Fitting a minibinder to a DUF2017 domain

A protein surface that mixes charged and nonpolar side chains poses a double problem: a partner must cover the greasy patches while compensating the polar groups that it deprives of water. A largely helical site on a DUF2017 domain-containing protein from Microbacteriaceae posed this problem for a minibinder of 71 residues. All structures and binding effects described here were computed, not measured.

The target sequence was: MRAFEPDGDGSVHAVLEPVEAALLAQLAGQVAGLLAEQRGGAAADLAILRLLPDAYPDDSEASAEFRRFTADELTEKKLRNARILISDCAGAADADGPSTVHLDTASIGAWLRSLTDVRLVLATRLGITEDGDLGPDDDEEALMLSDVYDWLGFVQDSLVNALED

The starting binder was: MTEEEKIQALLDAIEDLSDIDQLNKALPGNKKYKKYLKKSIEEILKEYGMSLKEFKKLIKKYMPYFEGSLD

Predicted starting complex, target first:
């Protein structure tokens, strides 16, 4: 990829290979899938526990009603952000070669948050692999997930750098 | 920005800081985005005329799950 650059009007752009755009959309889709299953009441995945910190609050009586509304609101925001990133990647994922992805202000926010969510899911799965074989089946898959995690960190840092100028 | 939009941006930034802190427990190294979020919180608080210290007291009282995220 070519790093994010400012467009001078508050928007930014980057150049993505089709495989890179497809990977971003696929990973954001996995996050959206996990969040959609959580709304169905299945809370078995450790990655969901880290994405939705309000699901395990302190026992403060004053925060009980706040906790319920905050968890539902966070889930909806995370789903919306993932959908925005997927939509922004769709054209680049179907392109014949490298193509420019343009992010307006809403997309910038959605990407920053979705990249954190995807990286948190990957980091959790890497920890599960180290703790006893609930994640990837071999060391090569763990290395691939680590490389993807690092690349997503580069993408996010690139986006932050473009906002500072 | 409306009052409601500023409050939402503040809550969004704290939620992001909490997620980054969780990420750093697993895989450290997210310093650039964390610095950006803290700066954004300070700018919003300045518009409200609220110190970070005052804001930490409110978080401790009403949103204790996020208390460590402002450190």

From the binder's first helix, Asp12 and Glu15 formed salt bridges with target Lys77, and Asp16 with target Arg113. Binder Asp19 paired with target Lys78 and lay near target Asp117. From the second helix, Tyr33 and Tyr36 covered a patch including target Leu112, Val160 and Leu163. Each variant was made from the best binder so far, the incumbent, and compared with it.

With methionine in place of Leu52, the binder was predicted to bind just as before. Neither side chain made steady contact with the target from this position in the third helix, and the mutation was not kept.

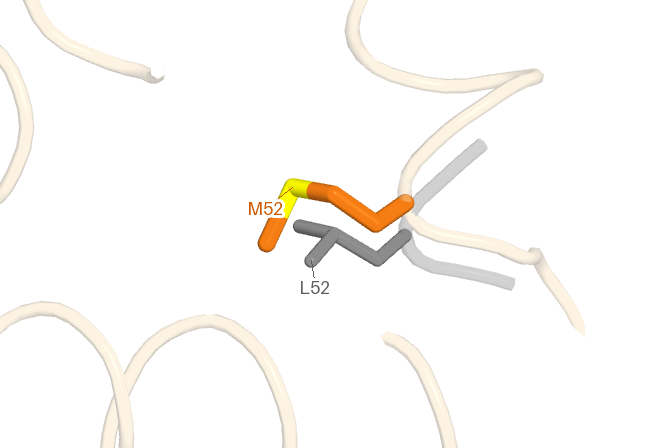
Methionine in place of Leu52, with the old side chain gray and the new one orange; target residues, blue in the close-ups, are here too distant to appear. Here and below, any dashes link polar atoms that lie close in one sampled model; the text goes by what most predictions agree on, which may be fewer bonds.

For aspartate in place of Ser18 together with phenylalanine in place of Tyr36, predicted affinity was similar to the incumbent's. The pose shifted, and target Pro53 lost its contact with binder Tyr65 and its glancing touch with binder position 18. Phenylalanine still covered target Val160 and Leu163, suggesting that the ring mattered more than the hydroxyl. Neither mutation was retained.

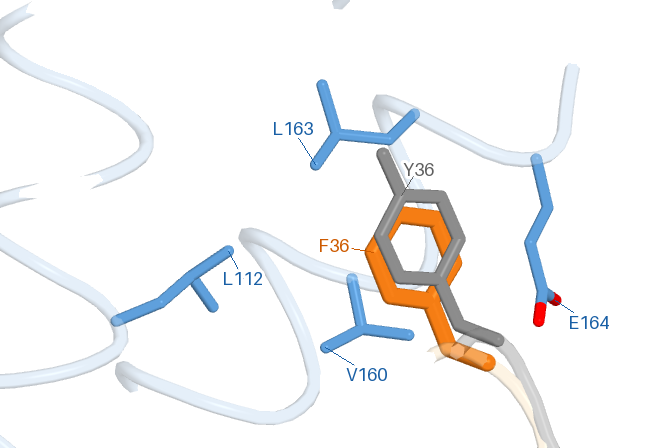
Phenylalanine in place of Tyr36, with target Leu112, Val160, Leu163 and Glu164.

Arginine in place of both Glu15 and Met63 left the modelled hold looser, and the pair was dropped. No reliable pose emerged. Binder Glu15 had rested on target Leu74 and paired with target Lys77, so charge reversal was a plausible cause, though it was not separated from the change at Met63, a loop residue without steady contact.

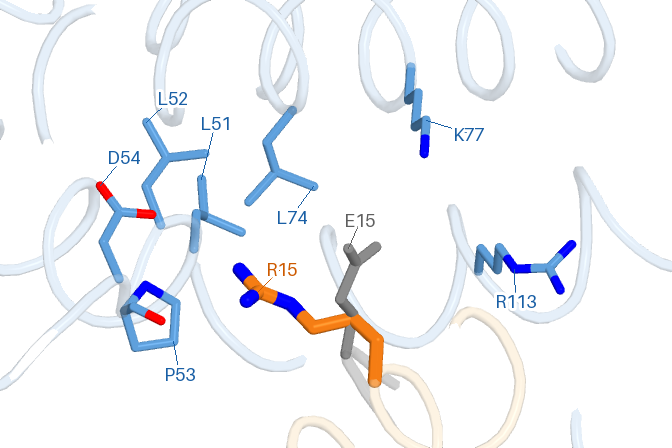
Arginine in place of Glu15, with target residues including Leu74, Lys77 and Arg113.

The model indicated that glutamate in place of Ser40 left the interface about as strong. Neither residue engaged the target steadily from the second helix. Binder Ile20 lost its packing on target Thr116 at no evident cost, and the incumbent stood.

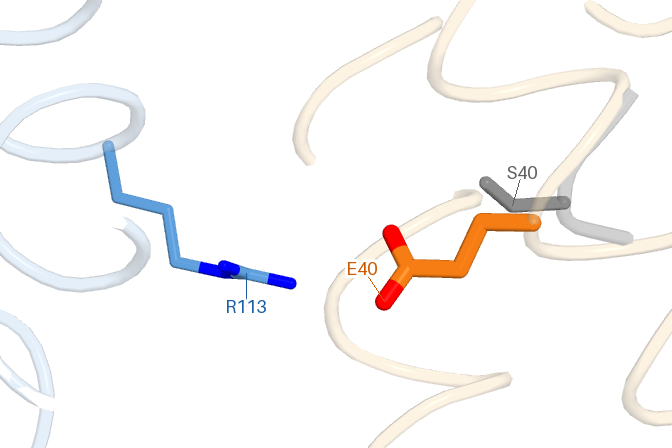
Glutamate in place of Ser40, with target Arg113.

Next to the incumbent, the variant with glutamine in place of Ile20 and isoleucine in place of Tyr62 was predicted to bind worse, and was discarded. It could not be placed with confidence. Binder Ile20 had lain against target Thr116, whereas Tyr62, in the binder's third helix, had no steady partner. Either mutation might have disturbed the binder's own packing, but the contacts did not settle the cause.

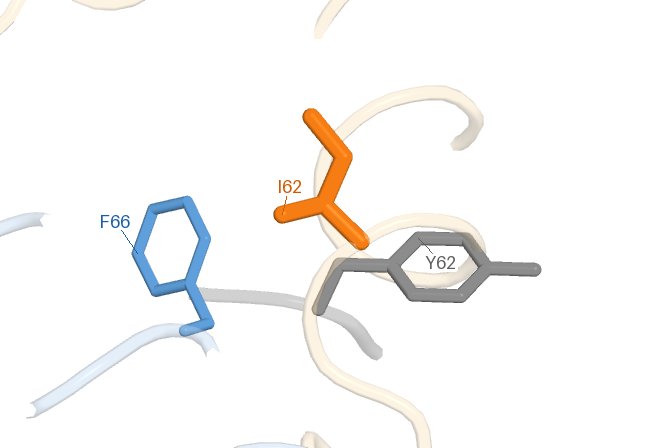
Isoleucine in place of Tyr62, laid onto the earlier pose, with target Phe66.

With glutamate in place of Asp19 and isoleucine in place of Lys32, computed binding was weaker than the incumbent's, and the pair was dropped. The pose was uncertain. Glutamate retained a negative charge where aspartate had neighboured target Asp117, while isoleucine's side chain could not supply a hydrogen bond like that from Lys32, in the binder's second helix, to target Asn161. Either could have contributed.

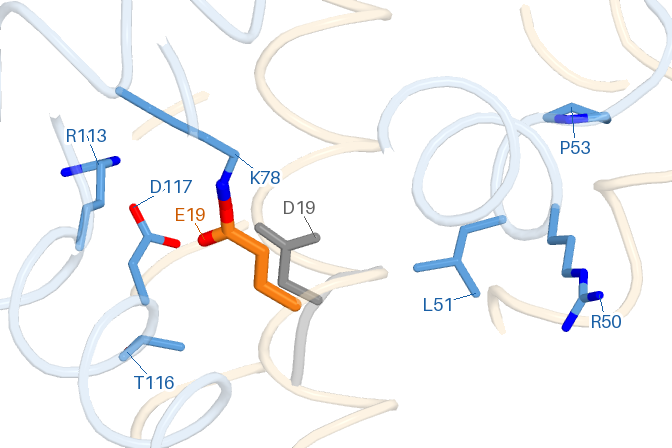
Glutamate in place of Asp19, with target residues including Lys78, Arg113 and Asp117.

With valine in place of Ser69, the binder was expected to bind about as well as before. This loop position had no lasting target contact with either side chain. Binder Ile20 again slipped from target Thr116, and the mutation was not carried forward.

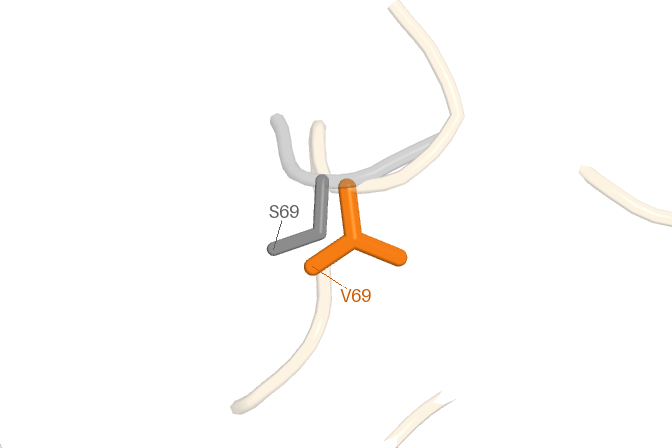
Valine in place of Ser69, with no target residue near enough to draw.

For phenylalanine in place of Tyr62, predicted affinity was similar. Neither ring held a steady target contact in this pose, so the hydroxyl apparently added little. The starting binder remained the incumbent.

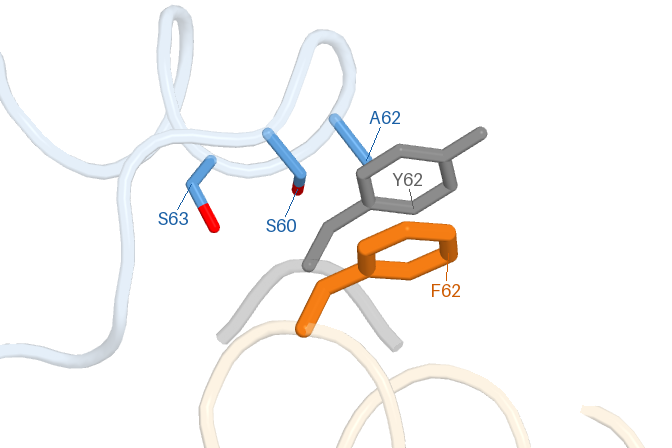
Phenylalanine in place of Tyr62, with target Ser60, Ala62 and Ser63.

Glutamine in place of Ile14 with lysine in place of Glu47 left the modelled hold far tighter, and both were carried forward. Where isoleucine had made no steady contact, glutamine lay against target Leu74 and hydrogen-bonded to target Lys77 and the backbone of target Thr70. An amide can both donate and accept hydrogen bonds, which probably suited these neighbours. The pose shifted: binder Ile7 reached target Phe66, binder Glu15 bonded to target Asn81, and the salt bridges to target Lys77 disappeared. Binder position 47 stayed out of contact, making glutamine the likelier contributor, although neither mutation was tested alone.

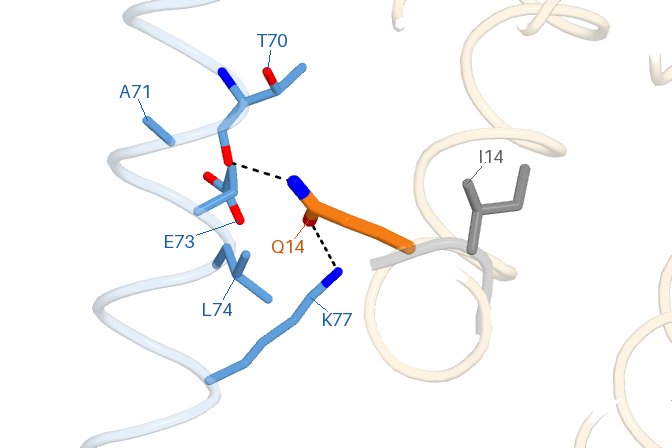
Glutamine in place of Ile14, the old binder laid onto the new pose, with target residues including Thr70, Leu74 and Lys77.

In the model, aspartate in place of Asn30 left the strength of the interface intact. The loop's hydrogen bond to target Arg119 became a salt bridge, whose benefit may have been offset by the cost of desolvating a charge. The mutation was not kept.

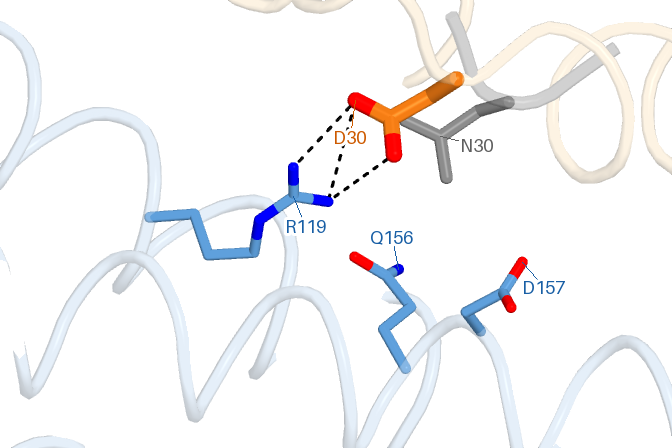
Aspartate in place of Asn30, with target Arg119, Gln156 and Asp157.

The variant with proline in place of Leu27 was predicted to bind as well as the incumbent, which stayed. The loop residue exchanged target Arg119, Leu120 and Tyr149 for target Thr129 and Glu130, apparently an even trade amid other rearrangements.

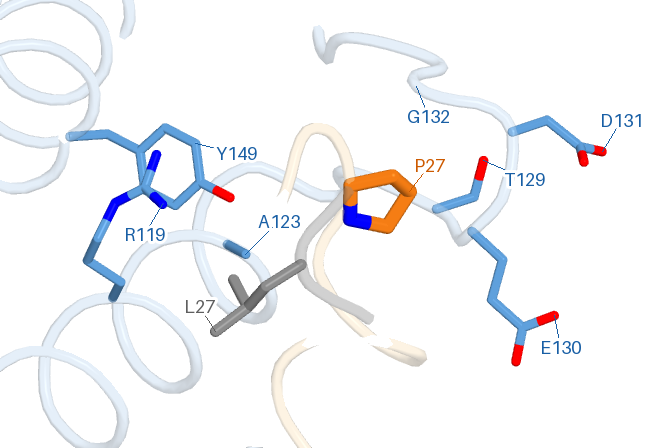
Proline in place of Leu27, with target residues including Arg119, Thr129, Glu130 and Tyr149.

With tyrosine in place of Pro28 and leucine in place of Tyr62, computed binding was far weaker, and both were rejected. No dependable pose remained. In the incumbent, Pro28 only grazed the target around Glu130, but Tyr62 now rested on target Phe66. Losing either loop rigidity or aromatic packing could have been responsible.

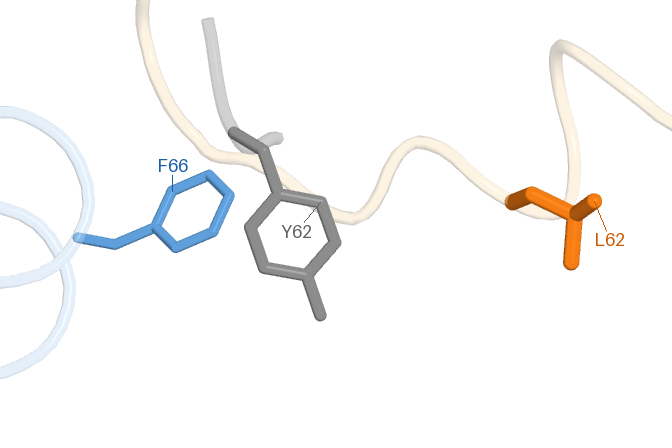
Leucine in place of Tyr62, laid onto the earlier pose, with target Phe66.

With tyrosine in place of Lys25, the binder was expected to bind much as before. Lysine had merely brushed target Arg50 and Glu130 from the first helix. Tyrosine packed against target Arg50 and Leu120, and its backbone bonded to that of target Glu130. The added contacts brought no evident gain, and the mutation was left behind.

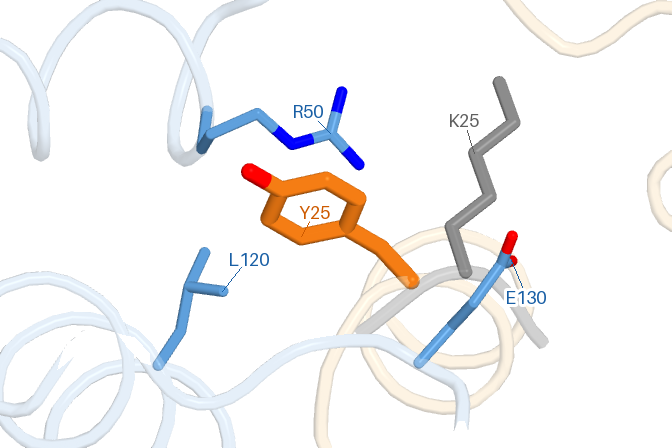
Tyrosine in place of Lys25, with target Arg50, Leu120 and Glu130.

For tyrosine in place of Asn30 with asparagine in place of Tyr65, predicted affinity was lower, and the pair was dropped. Binder position 30 kept its hydrogen bond to target Arg119. Binder position 65 gave up target Pro53, Arg67 and Thr70 for target Tyr56, making the lost ring the more likely, though unproven, cause.

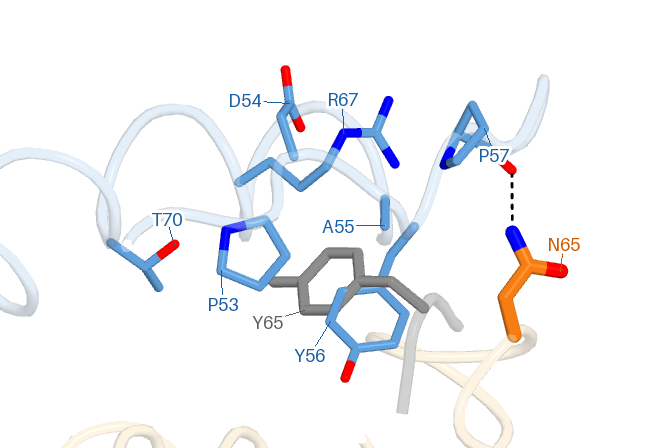
Asparagine in place of Tyr65, with target residues including Pro53, Tyr56, Arg67 and Thr70.

Phenylalanine in place of Pro28 with tyrosine in place of binder Phe66 left the modelled hold far looser, and neither was kept. The pose was unresolved. Binder Phe66 had lain on target Pro53, where a hydroxyl might fit poorly. This variant and the earlier one replacing Pro28 both fared badly, hinting that proline shaped the loop, but each carried another mutation.

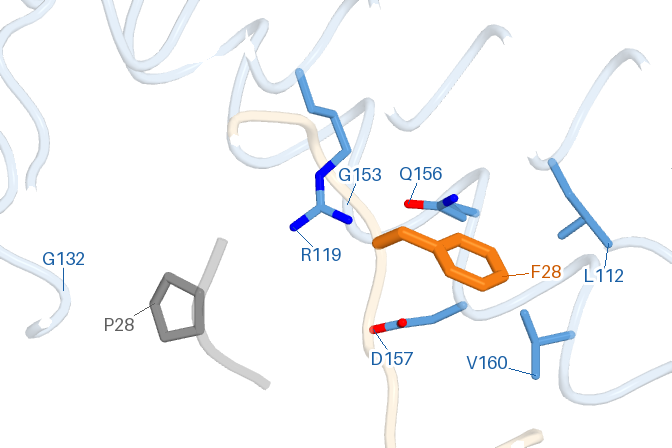
Phenylalanine in place of Pro28, laid onto the earlier pose, with target residues including Arg119, Gly132 and Gln156.

The model suggested that histidine in place of Gln14 preserved the strength of the interface. Histidine lay against target Thr70 and Leu74 without glutamine's hydrogen bonds, implying that those particular bonds were dispensable. Glutamine stayed.

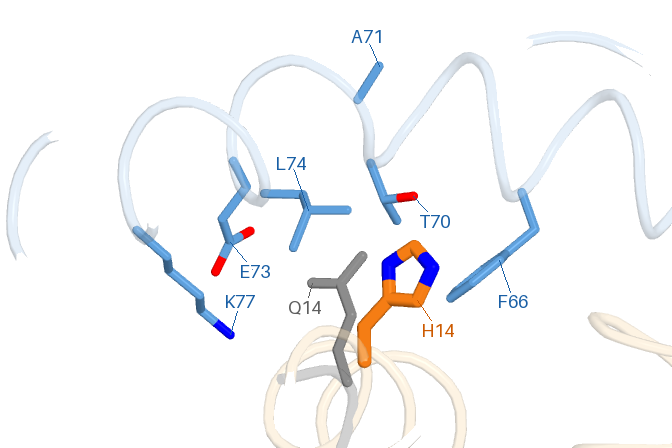
Histidine in place of Gln14, with target residues including Thr70, Leu74 and Lys77.

Next to the incumbent, the variant with proline in place of Glu15 and phenylalanine in place of Asp19 was predicted to bind far worse, and was discarded. The mutated positions lost their hydrogen bonds to target Asn81 and Thr116, respectively, and binder Gln14 parted from target Leu74 and Lys77. Proline may have distorted the helix, or phenylalanine may have suited its charged surroundings poorly.

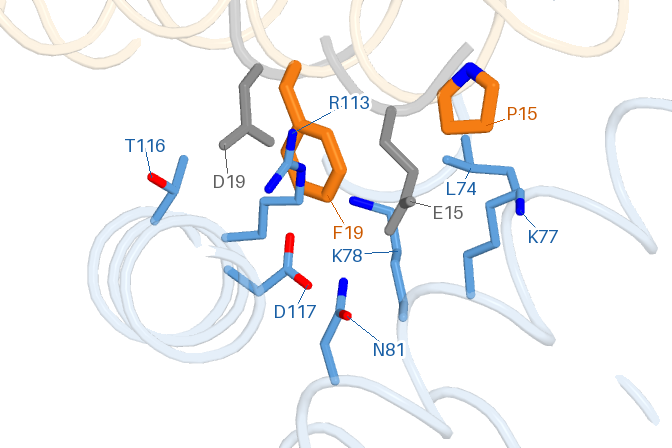
Proline in place of Glu15 and phenylalanine in place of Asp19, with target residues including Lys77, Asn81, Arg113 and Thr116.

With asparagine in place of Asp19, computed binding was stronger, and this variant became the incumbent. Aspartate had touched target Arg113 and hydrogen-bonded to target Thr116, but sat near the like charge of target Asp117. Asparagine, similar in size but neutral, kept only the packing on Thr116. Relief of repulsion probably outweighed the lost bonds, even though binder Glu15 now approached target Asp117.

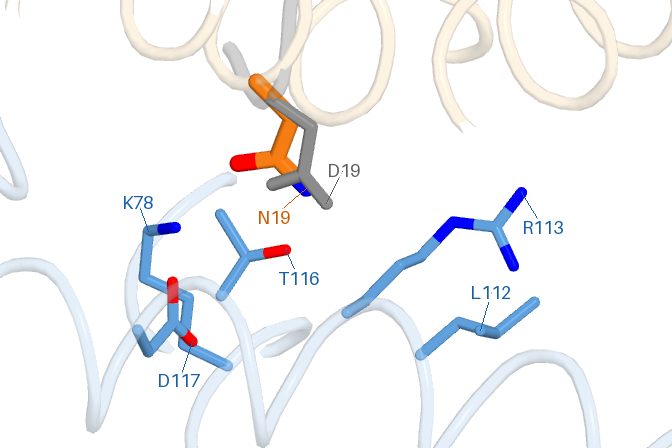
Asparagine in place of Asp19, with target residues including Arg113, Thr116 and Asp117.

The best design thus carried Gln14, Asn19 and Lys47, and was predicted to bind far better than the start, with a confidently modelled interface. Its sequence was: MTEEEKIQALLDAQEDLSNIDQLNKALPGNKKYKKYLKKSIEEILKKYGMSLKEFKKLIKKYMPYFEGSLD

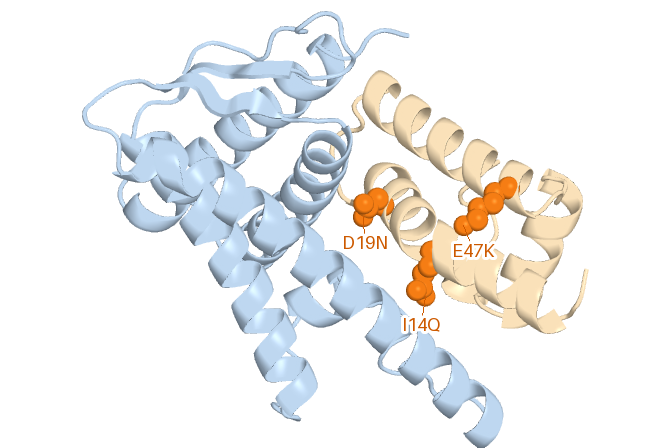
The final complex, with the target pale blue, the binder pale orange and the side chains that differ from the start as orange spheres.

The predictions favored a first helix with glutamine or histidine at position 14 against target Thr70 and Leu74, and a small neutral amide at position 19 beside target Thr116. Alongside these, binder Glu15 bonded to target Asn81 and binder Asp16 paired with target Arg113. Aromatic rings covered the flanks: binder positions 33 and 36 on target Leu112, Val160 and Leu163, position 62 on target Phe66, and positions 65 and 66 on target Pro53. The predictions disfavored an acid at binder position 19. On the less certain evidence of paired mutations, they also argued against a bulky ring there, arginine or proline at 15, replacement of Pro28, and loss of the rings at 62 and 65.